Nanobody design against a DUF6455 family protein

A tryptophan on a helix was the most distinctive residue of the binding site, with a phenylalanine beside it and arginines on the following turns. The target was a DUF6455 family protein from Rhodobacterales, possibly just one domain of it, and the binder was a nanobody. All structures and outcomes described here were computed, and none was measured in an experiment.

Target sequence: MSSNILHLGDPVTHFWMTRAVARIMGVNLSDAMAEGALSAKAYSDMVTTCRKCPLVAECQHWLATEAVPQNAAFEGCPNRCTLERLQ

Starting nanobody: QVQLVESGGGLVRPGGSLRLSCAASGSLSDFGMMGWYRQAPGKQRELVARIILYSIIAYADSVKGRFTISRDNAKNAVYLQMNSLKPEDTAVYYCNADGASLDEVEYWGQGTQVTVSS

Co-folded model of the target and the binder:
């Protein structure tokens, strides 16, 4: 238990997974920050949330199979509500 | 500032092949998400292929099995190998890359024309 809990996902990998999920949903996170819809703190929290996600393999499969815009992230994405609000 | 320049487009008959290249003026090692998009006249721009880091690759259903995206950091380039080309692949093809920091914007090339015609 503790070794699995102590291993947060790789920060670089999850930074890009977070951006990729958003992009498939039609959300550009850098634009959202520039427009004031997303604070730097909230963005950092999204990445940390993604690093804690137990569904990495499912997310990566979804990222590899979804090339057209989607209204929602894969079902278990912990950032789904935040991303939908930014749409 | 990074500039992306596409090359390799042209006129080709159905069933032919082309290899598109995207050269960057900066280091591509700073970009973890890159892709190719295309836009046909009167249509919205659509994703053709995306590569995240070096291993998460997505293709549009219409190009799966025919197109291959790759990146070569030593040559500072991203490629799109296009085989078994169809008239429906006719479009301007654009290279895209996202910056590594929270504040960086995405970058787009100017596009290269691909025409598949008898």
């Amino acid at each position: 238990m503790s070794s699995n809990i102590l291993h947060l996902g790789d920060p670089v990998t999850h930074f890009w997974m977070t951006r990729a999920v958003a992009r498939i949903m039609g959300v550009n996170l850098s634009d959202a920050m520039a427009e004031g819809a997303l604070s730097a703190k909230a963005y950092s929290d999204m990445v940390t949330t993604c690093r804690k996600c137990p569904l990495v393999a499912e997310c990566q499969h979804w990222l590899a199979t979804e090339a057209v815009p989607q209204n929602a992230a894969f079902e278990g994405c912990p950032n789904r509500c935040t991303l939908e609000r930014l749409q | 500032q990074v500039q992306l320049v596409e090359s390799g487009g042209g006129l080709v008959r159905p069933g032919g092949s082309l290899r598109l290249s995207c050269a960057a003026s900066g280091s591509l090692s700073d970009f973890g998400m890159m892709g190719w998009y295309r836009q046909a006249p009167g249509k919205q721009r659509e994703l053709v292929a995306r590569i995240i880091l070096y291993s998460i690759i997505a293709y549009a259903d219409s190009v799966k099995g025919r197109f291959t995206i790759s990146r070569d950091n030593a040559k500072n380039a991203v490629y799109l190998q296009m085989n078994s080309l169809k008239p429906e692949d006719t479009a301007v093809y654009y290279c895209n890359a996202d910056g590594a920091s929270l504040d960086e914007v995405e970058y787009w090339g100017q596009g290269t024309q691909v025409t598949v015609s008898s």

Residues are numbered sequentially along each chain, not by an antibody scheme. The tryptophan, target W16, lay against binder M33 in CDR1, L53 in CDR2 and D98 in CDR3. On one side of it, CDR2 covered target A20, Q60, L63 and A64, and framework residue L47 rested on target A67. On the other, CDR3 paired acidic side chains with target R19 and R23 and reached across to target F15, S30 and Y43.

A script chose the mutations. Each variant was made from, and compared with, the working design, meaning the best one up to that point. Mutations always refer to the binder.

Variant 1. G32V enlarged a CDR1 glycine that only grazed target W16, and D98W replaced the CDR3 aspartate that lay against W16 and formed salt bridges with target R19 and R23. The pair was predicted to be very damaging and was dropped. No reliable binding pose emerged. Tryptophan cannot balance the arginines' charge, and valine may not fit where glycine did, so either could have been responsible.

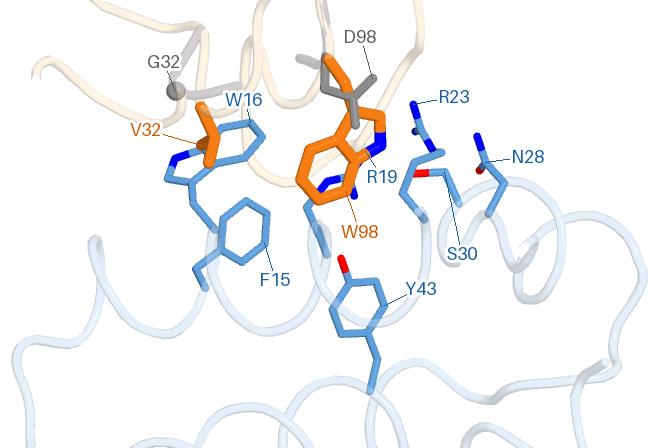
D98W and G32V, laid onto the earlier design's pose near target W16, R19 and R23, with old side chains gray, new ones orange and target residues blue. These views use one predicted model apiece and draw its polar contacts as dashes; the text goes by what most predictions agree on, which may be fewer bonds.

Variant 2. G32I altered the same glycine at the edge of target W16, while E106D shortened a CDR3 glutamate that leaned on target R23 and paired with its charge. The modelled interaction got much weaker, and the variant was discarded. Its placement on the target was uncertain. Aspartate keeps the charge but might fall short of R23, and a branched side chain at 32 might strain CDR1.

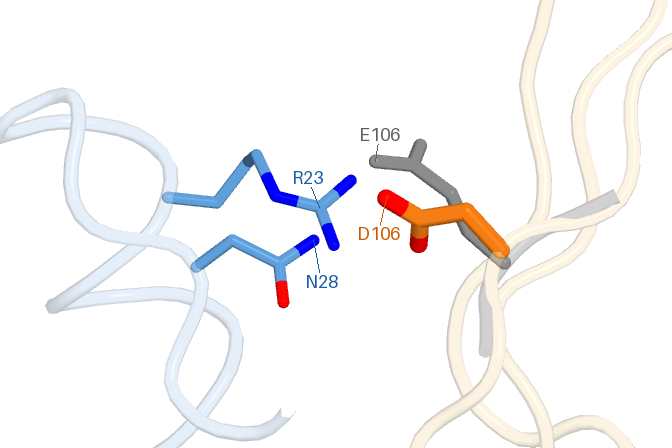
E106D, laid onto the earlier design's pose, with target R23 and N28.

Variant 3. F31L changed a CDR1 residue that brushed target W16, and D98E lengthened the acid bridging target R19 and R23. Together they were predicted to be harmless but no advantage, so the working design stayed. Binder L31 had no stable contact, whereas E98 kept the salt bridges and the packing on W16. Binder R50 and G99 gained hydrogen bonds to target E66 and R19 respectively, and binder A100 took over from L102 against target F15. Position 98 apparently had room for either acid.

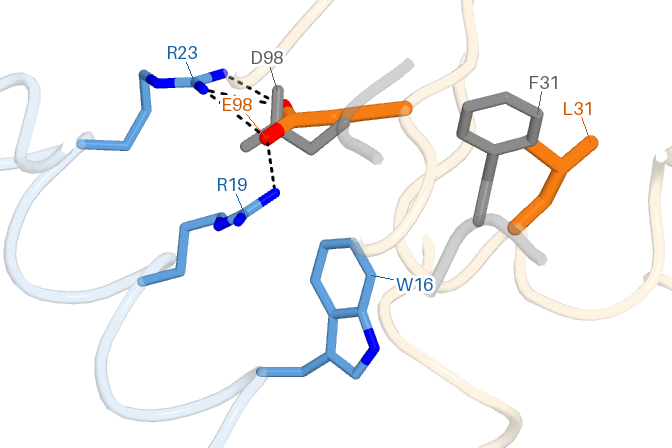
D98E and F31L, with target W16, R19 and R23.

Variant 4. I56F put an aromatic ring in place of the CDR2 isoleucine that sat on target Q60, L63 and A64. D98N removed the charge facing target R19 and R23. This was predicted to weaken binding severely and was not kept. The model could not settle on a pose. Asparagine has nearly the shape of aspartate but cannot form a salt bridge, which offers one explanation; crowding of the target helix by phenylalanine offers another.

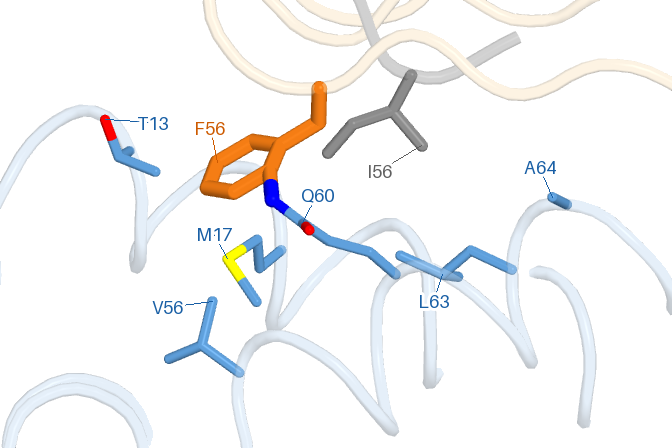
I56F, with target Q60, L63 and A64.

Variant 5. G32E introduced an acid at the fringe of target W16, and L102M replaced the CDR3 leucine resting on target F15 and Y43. The combination was predicted to be very harmful and was set aside. Without a trustworthy pose, there were no new contacts to read. Methionine is a fairly mild substitute for leucine, so a long, charged side chain in place of glycine seemed the likelier problem, though it was not tested alone.

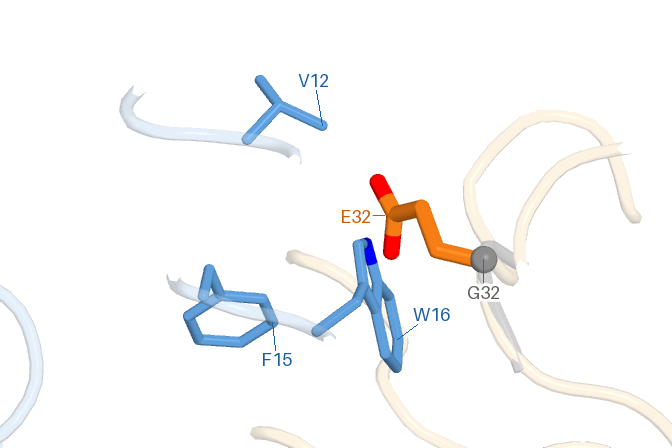
G32E, laid onto the earlier design's pose, with target V12, F15 and W16.

Variant 6. M33I changed the CDR1 methionine lying across target W16, R19 and A20, and A58I enlarged the CDR2 alanine that met target A64. The modelled interaction became far weaker, and the working design was unchanged. No dependable complex was predicted. Contact between two alanines suggests a close approach of the backbones, which isoleucine could obstruct, but this variant could not separate that from an effect at 33.

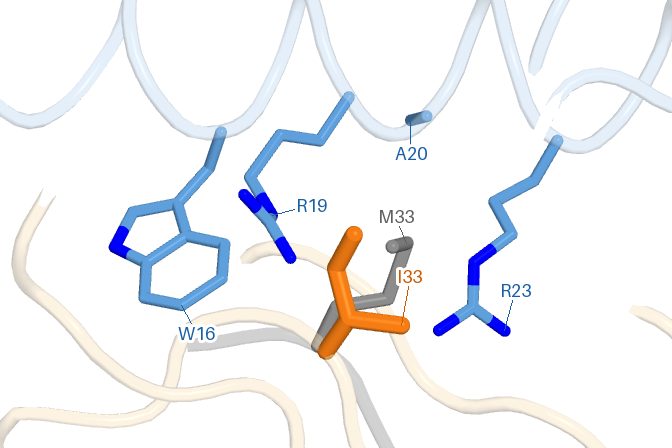
M33I, with target W16, R19, A20 and R23.

Variant 7. R50K altered a CDR2 arginine in marginal contact with target R23, I24 and E66, while D98F exchanged the acid facing target R19 and R23 for a ring. These mutations were predicted to be severely damaging and were rejected. The binding pose was again unresolved. Loss of the salt bridges was a plausible cause, although lysine also offers fewer hydrogen bonds than arginine.

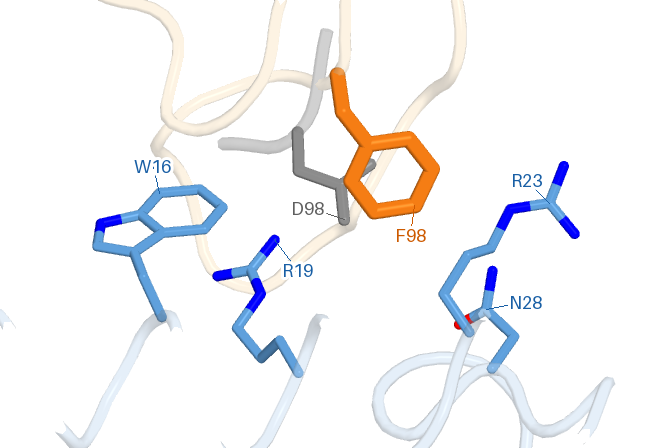
D98F, with target W16, R19, R23 and N28.

Variant 8. D98W again replaced the partner of target R19 and R23, this time with L102Y at the leucine touching target F15 and Y43. The pair was predicted to weaken binding and was not carried forward. Binder W98 lay against both arginines without salt bridges, and Y102 left the aromatic patch, only skimming R19. Binder M33 lost target W16 and I52 lost target A20, although R50 gained hydrogen bonds to the target backbone and A100 reached W16. The bulkier residues seem to have shifted the interface, with the new contacts failing to make up for the old.

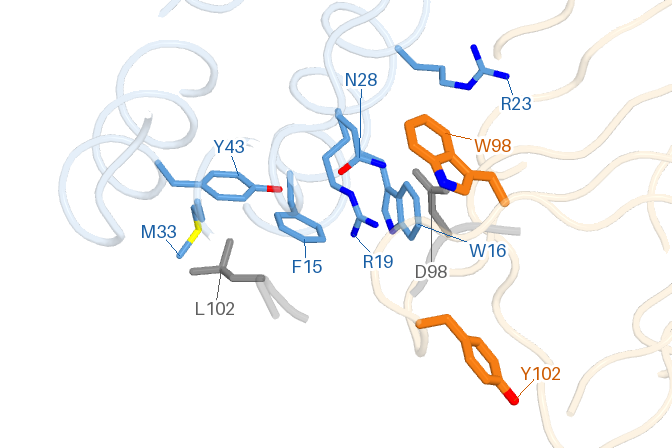
D98W and L102Y, with target F15, W16, R19, R23 and Y43.

Variant 9. R50H shortened the arginine at the edge of target R23, I24 and E66, and D98E extended the acid facing target R19 and R23. The variant was predicted to be harmful, so it was dropped. Binder E98 kept its salt bridges, while H50 made only slight contact with target I24 and L63. Since D98E was tolerated in variant 3, suspicion fell on R50H. Histidine may be too short to reach toward E66, though the contacts showed no clear loss.

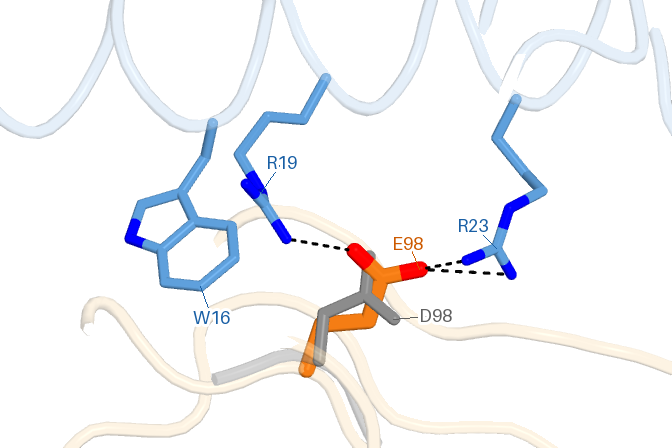
D98E, with target W16, R19 and R23.

Variant 10. G32R placed a long, basic side chain at the glycine bordering target W16, and A58V enlarged the alanine against target A64. Predicted binding got much weaker, and neither mutation was kept. No convincing pose was found. Both positions may have been short of space, but each had been enlarged only alongside other mutations, so the blame could not be divided.

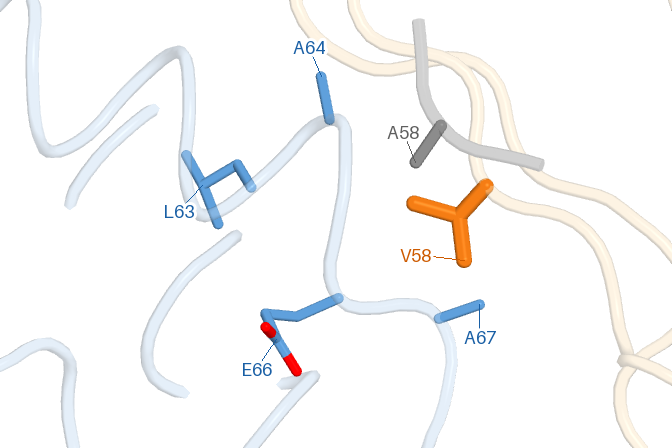
A58V, with target L63, A64, E66 and A67.

Variant 11. I56T made the residue on target Q60, L63 and A64 smaller and more polar. A100L enlarged a CDR3 alanine that lightly touched target F15 and W16. This was predicted to be damaging, and the working design stood. The pose was too uncertain to interpret. Threonine would bury less nonpolar surface than isoleucine, and leucine at 100 might have crowded the target's rings.

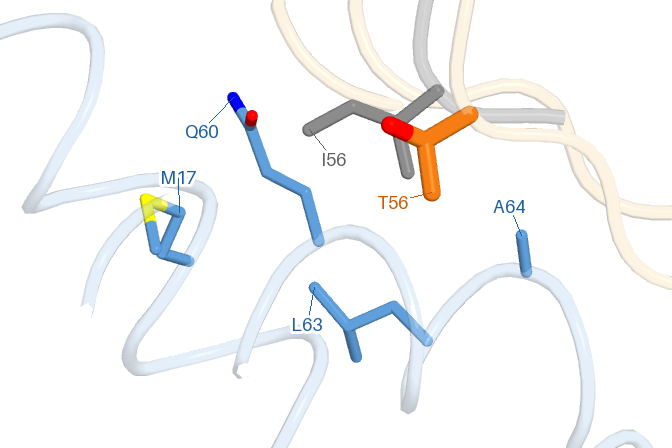
I56T, with target Q60, L63 and A64.

Variant 12. I56L reshaped the side chain on target Q60, L63 and A64, and E104S changed a CDR3 residue whose backbone hydrogen-bonded to target S30. The mutations were predicted to be tolerated, without a gain that would justify keeping them. Binder S104 preserved the bond, as expected for one made by the main chain. L56 retained only Q60, and binder L102 lost target F15 and Y43. A new hydrogen bond from binder R50 to target E66 and packing of A100 on target W16 may have compensated.

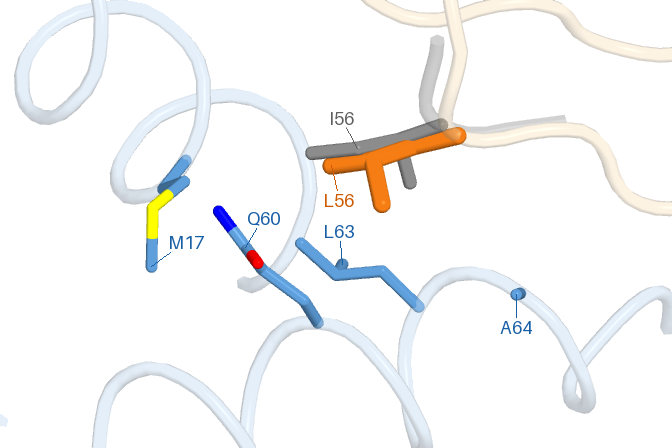
I56L, with target Q60, L63 and A64.

Variant 13. I52M replaced the CDR2 isoleucine packed on target A20 and L63, while S101L enlarged a CDR3 serine just touching target F15 and R19. The modelled interaction got weaker, and the variant was discarded. It gave no reliable pose. Flexible methionine may have filled the space less well than isoleucine, or leucine may have disturbed CDR3.

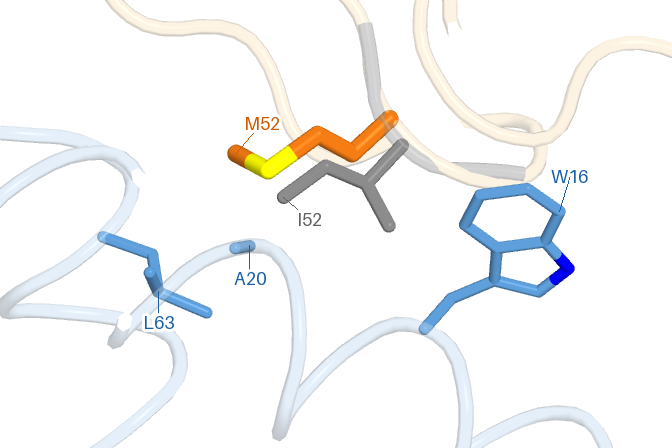
I52M, with target W16, A20 and L63.

Variant 14. G32S added a small polar side chain at the margin of target W16, and L102F put a ring on the residue contacting target F15 and Y43. The pair was predicted to be harmful and was not adopted. Yet binder S32 packed on W16, and F102 touched target F15, M33 and Y43 while its backbone hydrogen-bonded to target S30. These contacts did not explain the result. Every variant that replaced G32 had fared worse, hinting that CDR1 needed the backbone freedom of glycine.

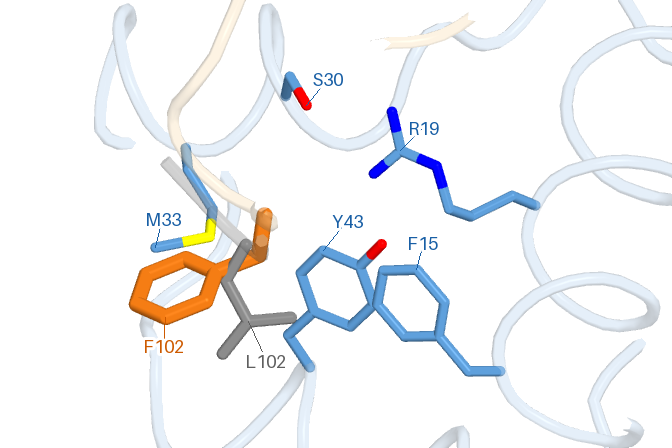
L102F, with target F15, S30, M33 and Y43.

Variant 15. I57K changed a CDR2 residue that only brushed target A64, and L102F again replaced the leucine on target F15 and Y43. This combination was predicted to strengthen binding greatly and became the working design. Binder K57 remained peripheral. F102 packed on target F15, Y43, S44 and V47, with a backbone hydrogen bond to target S30. Nearby, the backbone of binder G99 bonded to target R19, and A100 settled on target W16. A phenyl ring plausibly filled this largely nonpolar patch better than leucine. The contrast with variant 14 also cast doubt on G32S, but a contribution from I57K could not be excluded.

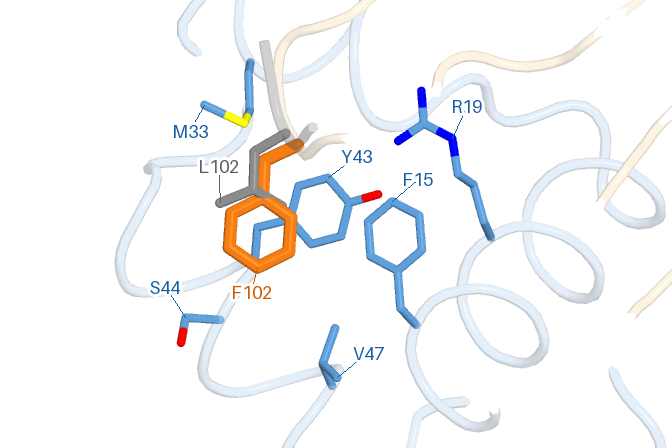
L102F, with target F15, Y43, S44 and V47.

Variant 16. D30S in CDR1 and D103S in CDR3 removed acids that made only glancing contact with target W16 and target S30, respectively. The pair was predicted to be helpful, and both mutations were carried forward. The serines stayed just as peripheral, while binder M33 gained contact with target R23. That small change hardly accounted for the improvement. Shedding charges with no partner may have lowered the cost of displacing water, or eased repulsion near target D31.

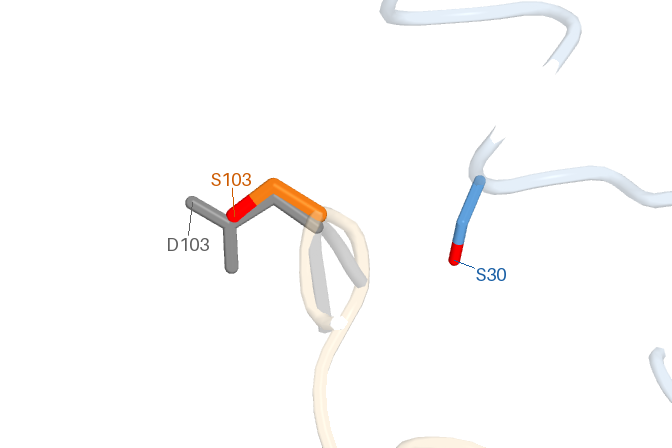
D103S, with target S30.

Variant 17. L53A trimmed the CDR2 leucine resting on target T13 and W16, and G99K added a basic side chain to the CDR3 glycine whose backbone bonded to target R19. The modelled interaction got far weaker, so the working design was retained. Binder A53 scarcely reached its former partners, though neighboring Y54 picked up target V12. K99 kept the backbone bond, but binder D98 lost its packing on R19, and F102 lost target S44 and its bond to target S30. Uncovering W16 probably cost nonpolar contact, and a positive charge near R19 may have unsettled CDR3.

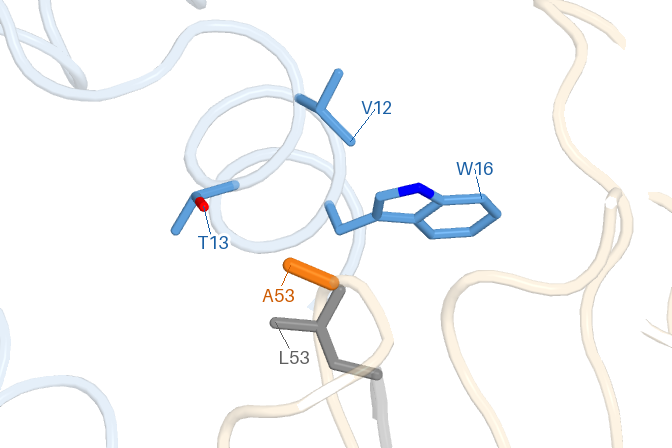
L53A, with target V12, T13 and W16.

Variant 18. M33I replaced the methionine now spanning target W16, R19, A20 and R23, while V105S changed a CDR3 valine with no lasting target contact. The variant was predicted to be advantageous and became the working design. Binder I33 kept W16, R19 and A20, and D98 took up packing on R23. Binder S105 hydrogen-bonded to target D31 and, through its backbone, to target R19 and N28. The backbone of binder S101 also bonded to target S30. Serine likely suited this polar surface better than valine, although neither mutation was tested alone. In hindsight, A58I looked the more probable culprit in variant 6, allowing for the changed background.

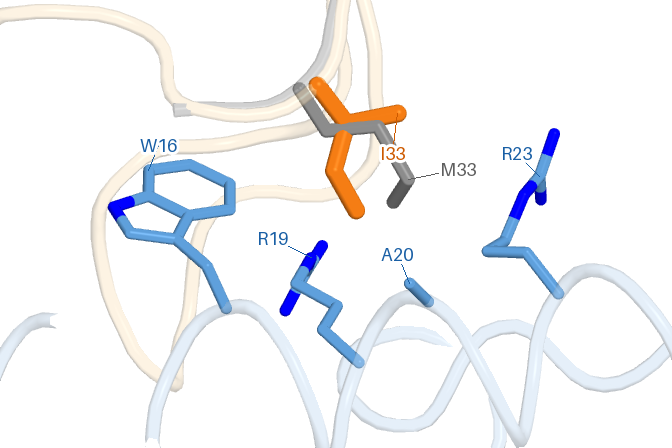
M33I, with target W16, R19, A20 and R23.

Variant 18 was the best design overall, carrying D30S, M33I, I57K, L102F, D103S and V105S. It was predicted to bind much more strongly than the starting nanobody, and its interface was modelled with confidence.

Final nanobody: QVQLVESGGGLVRPGGSLRLSCAASGSLSSFGIMGWYRQAPGKQRELVARIILYSIKAYADSVKGRFTISRDNAKNAVYLQMNSLKPEDTAVYYCNADGASFSESEYWGQGTQVTVSS

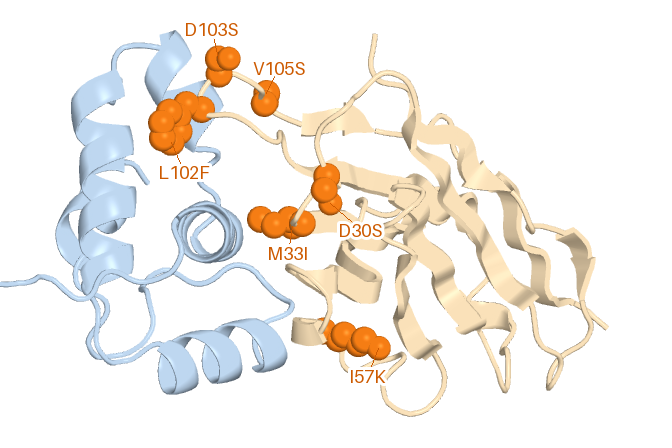
The whole final complex, with the target pale blue, the binder pale orange and the side chains that differ from the start as orange spheres.

The predictions favored a binder that combined nonpolar packing with well-placed acids. Target W16 and its helix were covered by aliphatic side chains at binder positions 33, 52 and 53, helped by A100. Isoleucine or leucine at 56 and a small alanine at 58 suited the helix bearing target Q60 and A64, while phenylalanine at 102 occupied the patch of target F15, Y43, S44 and V47. Target R19 and R23 called for an acid at binder 98, either aspartate or glutamate, with E106 also pairing with R23. The CDR3 backbone supplied hydrogen bonds to target R19, N28 and S30, and serine at 105 added one to target D31. Serines were also favored over the unpaired acids at binder 30 and 103.

The changes to avoid in the binder, as far as paired mutations could show, were replacing G32 or R50, neutralizing position 98, enlarging A58, trimming L53 and putting a positive charge at 99.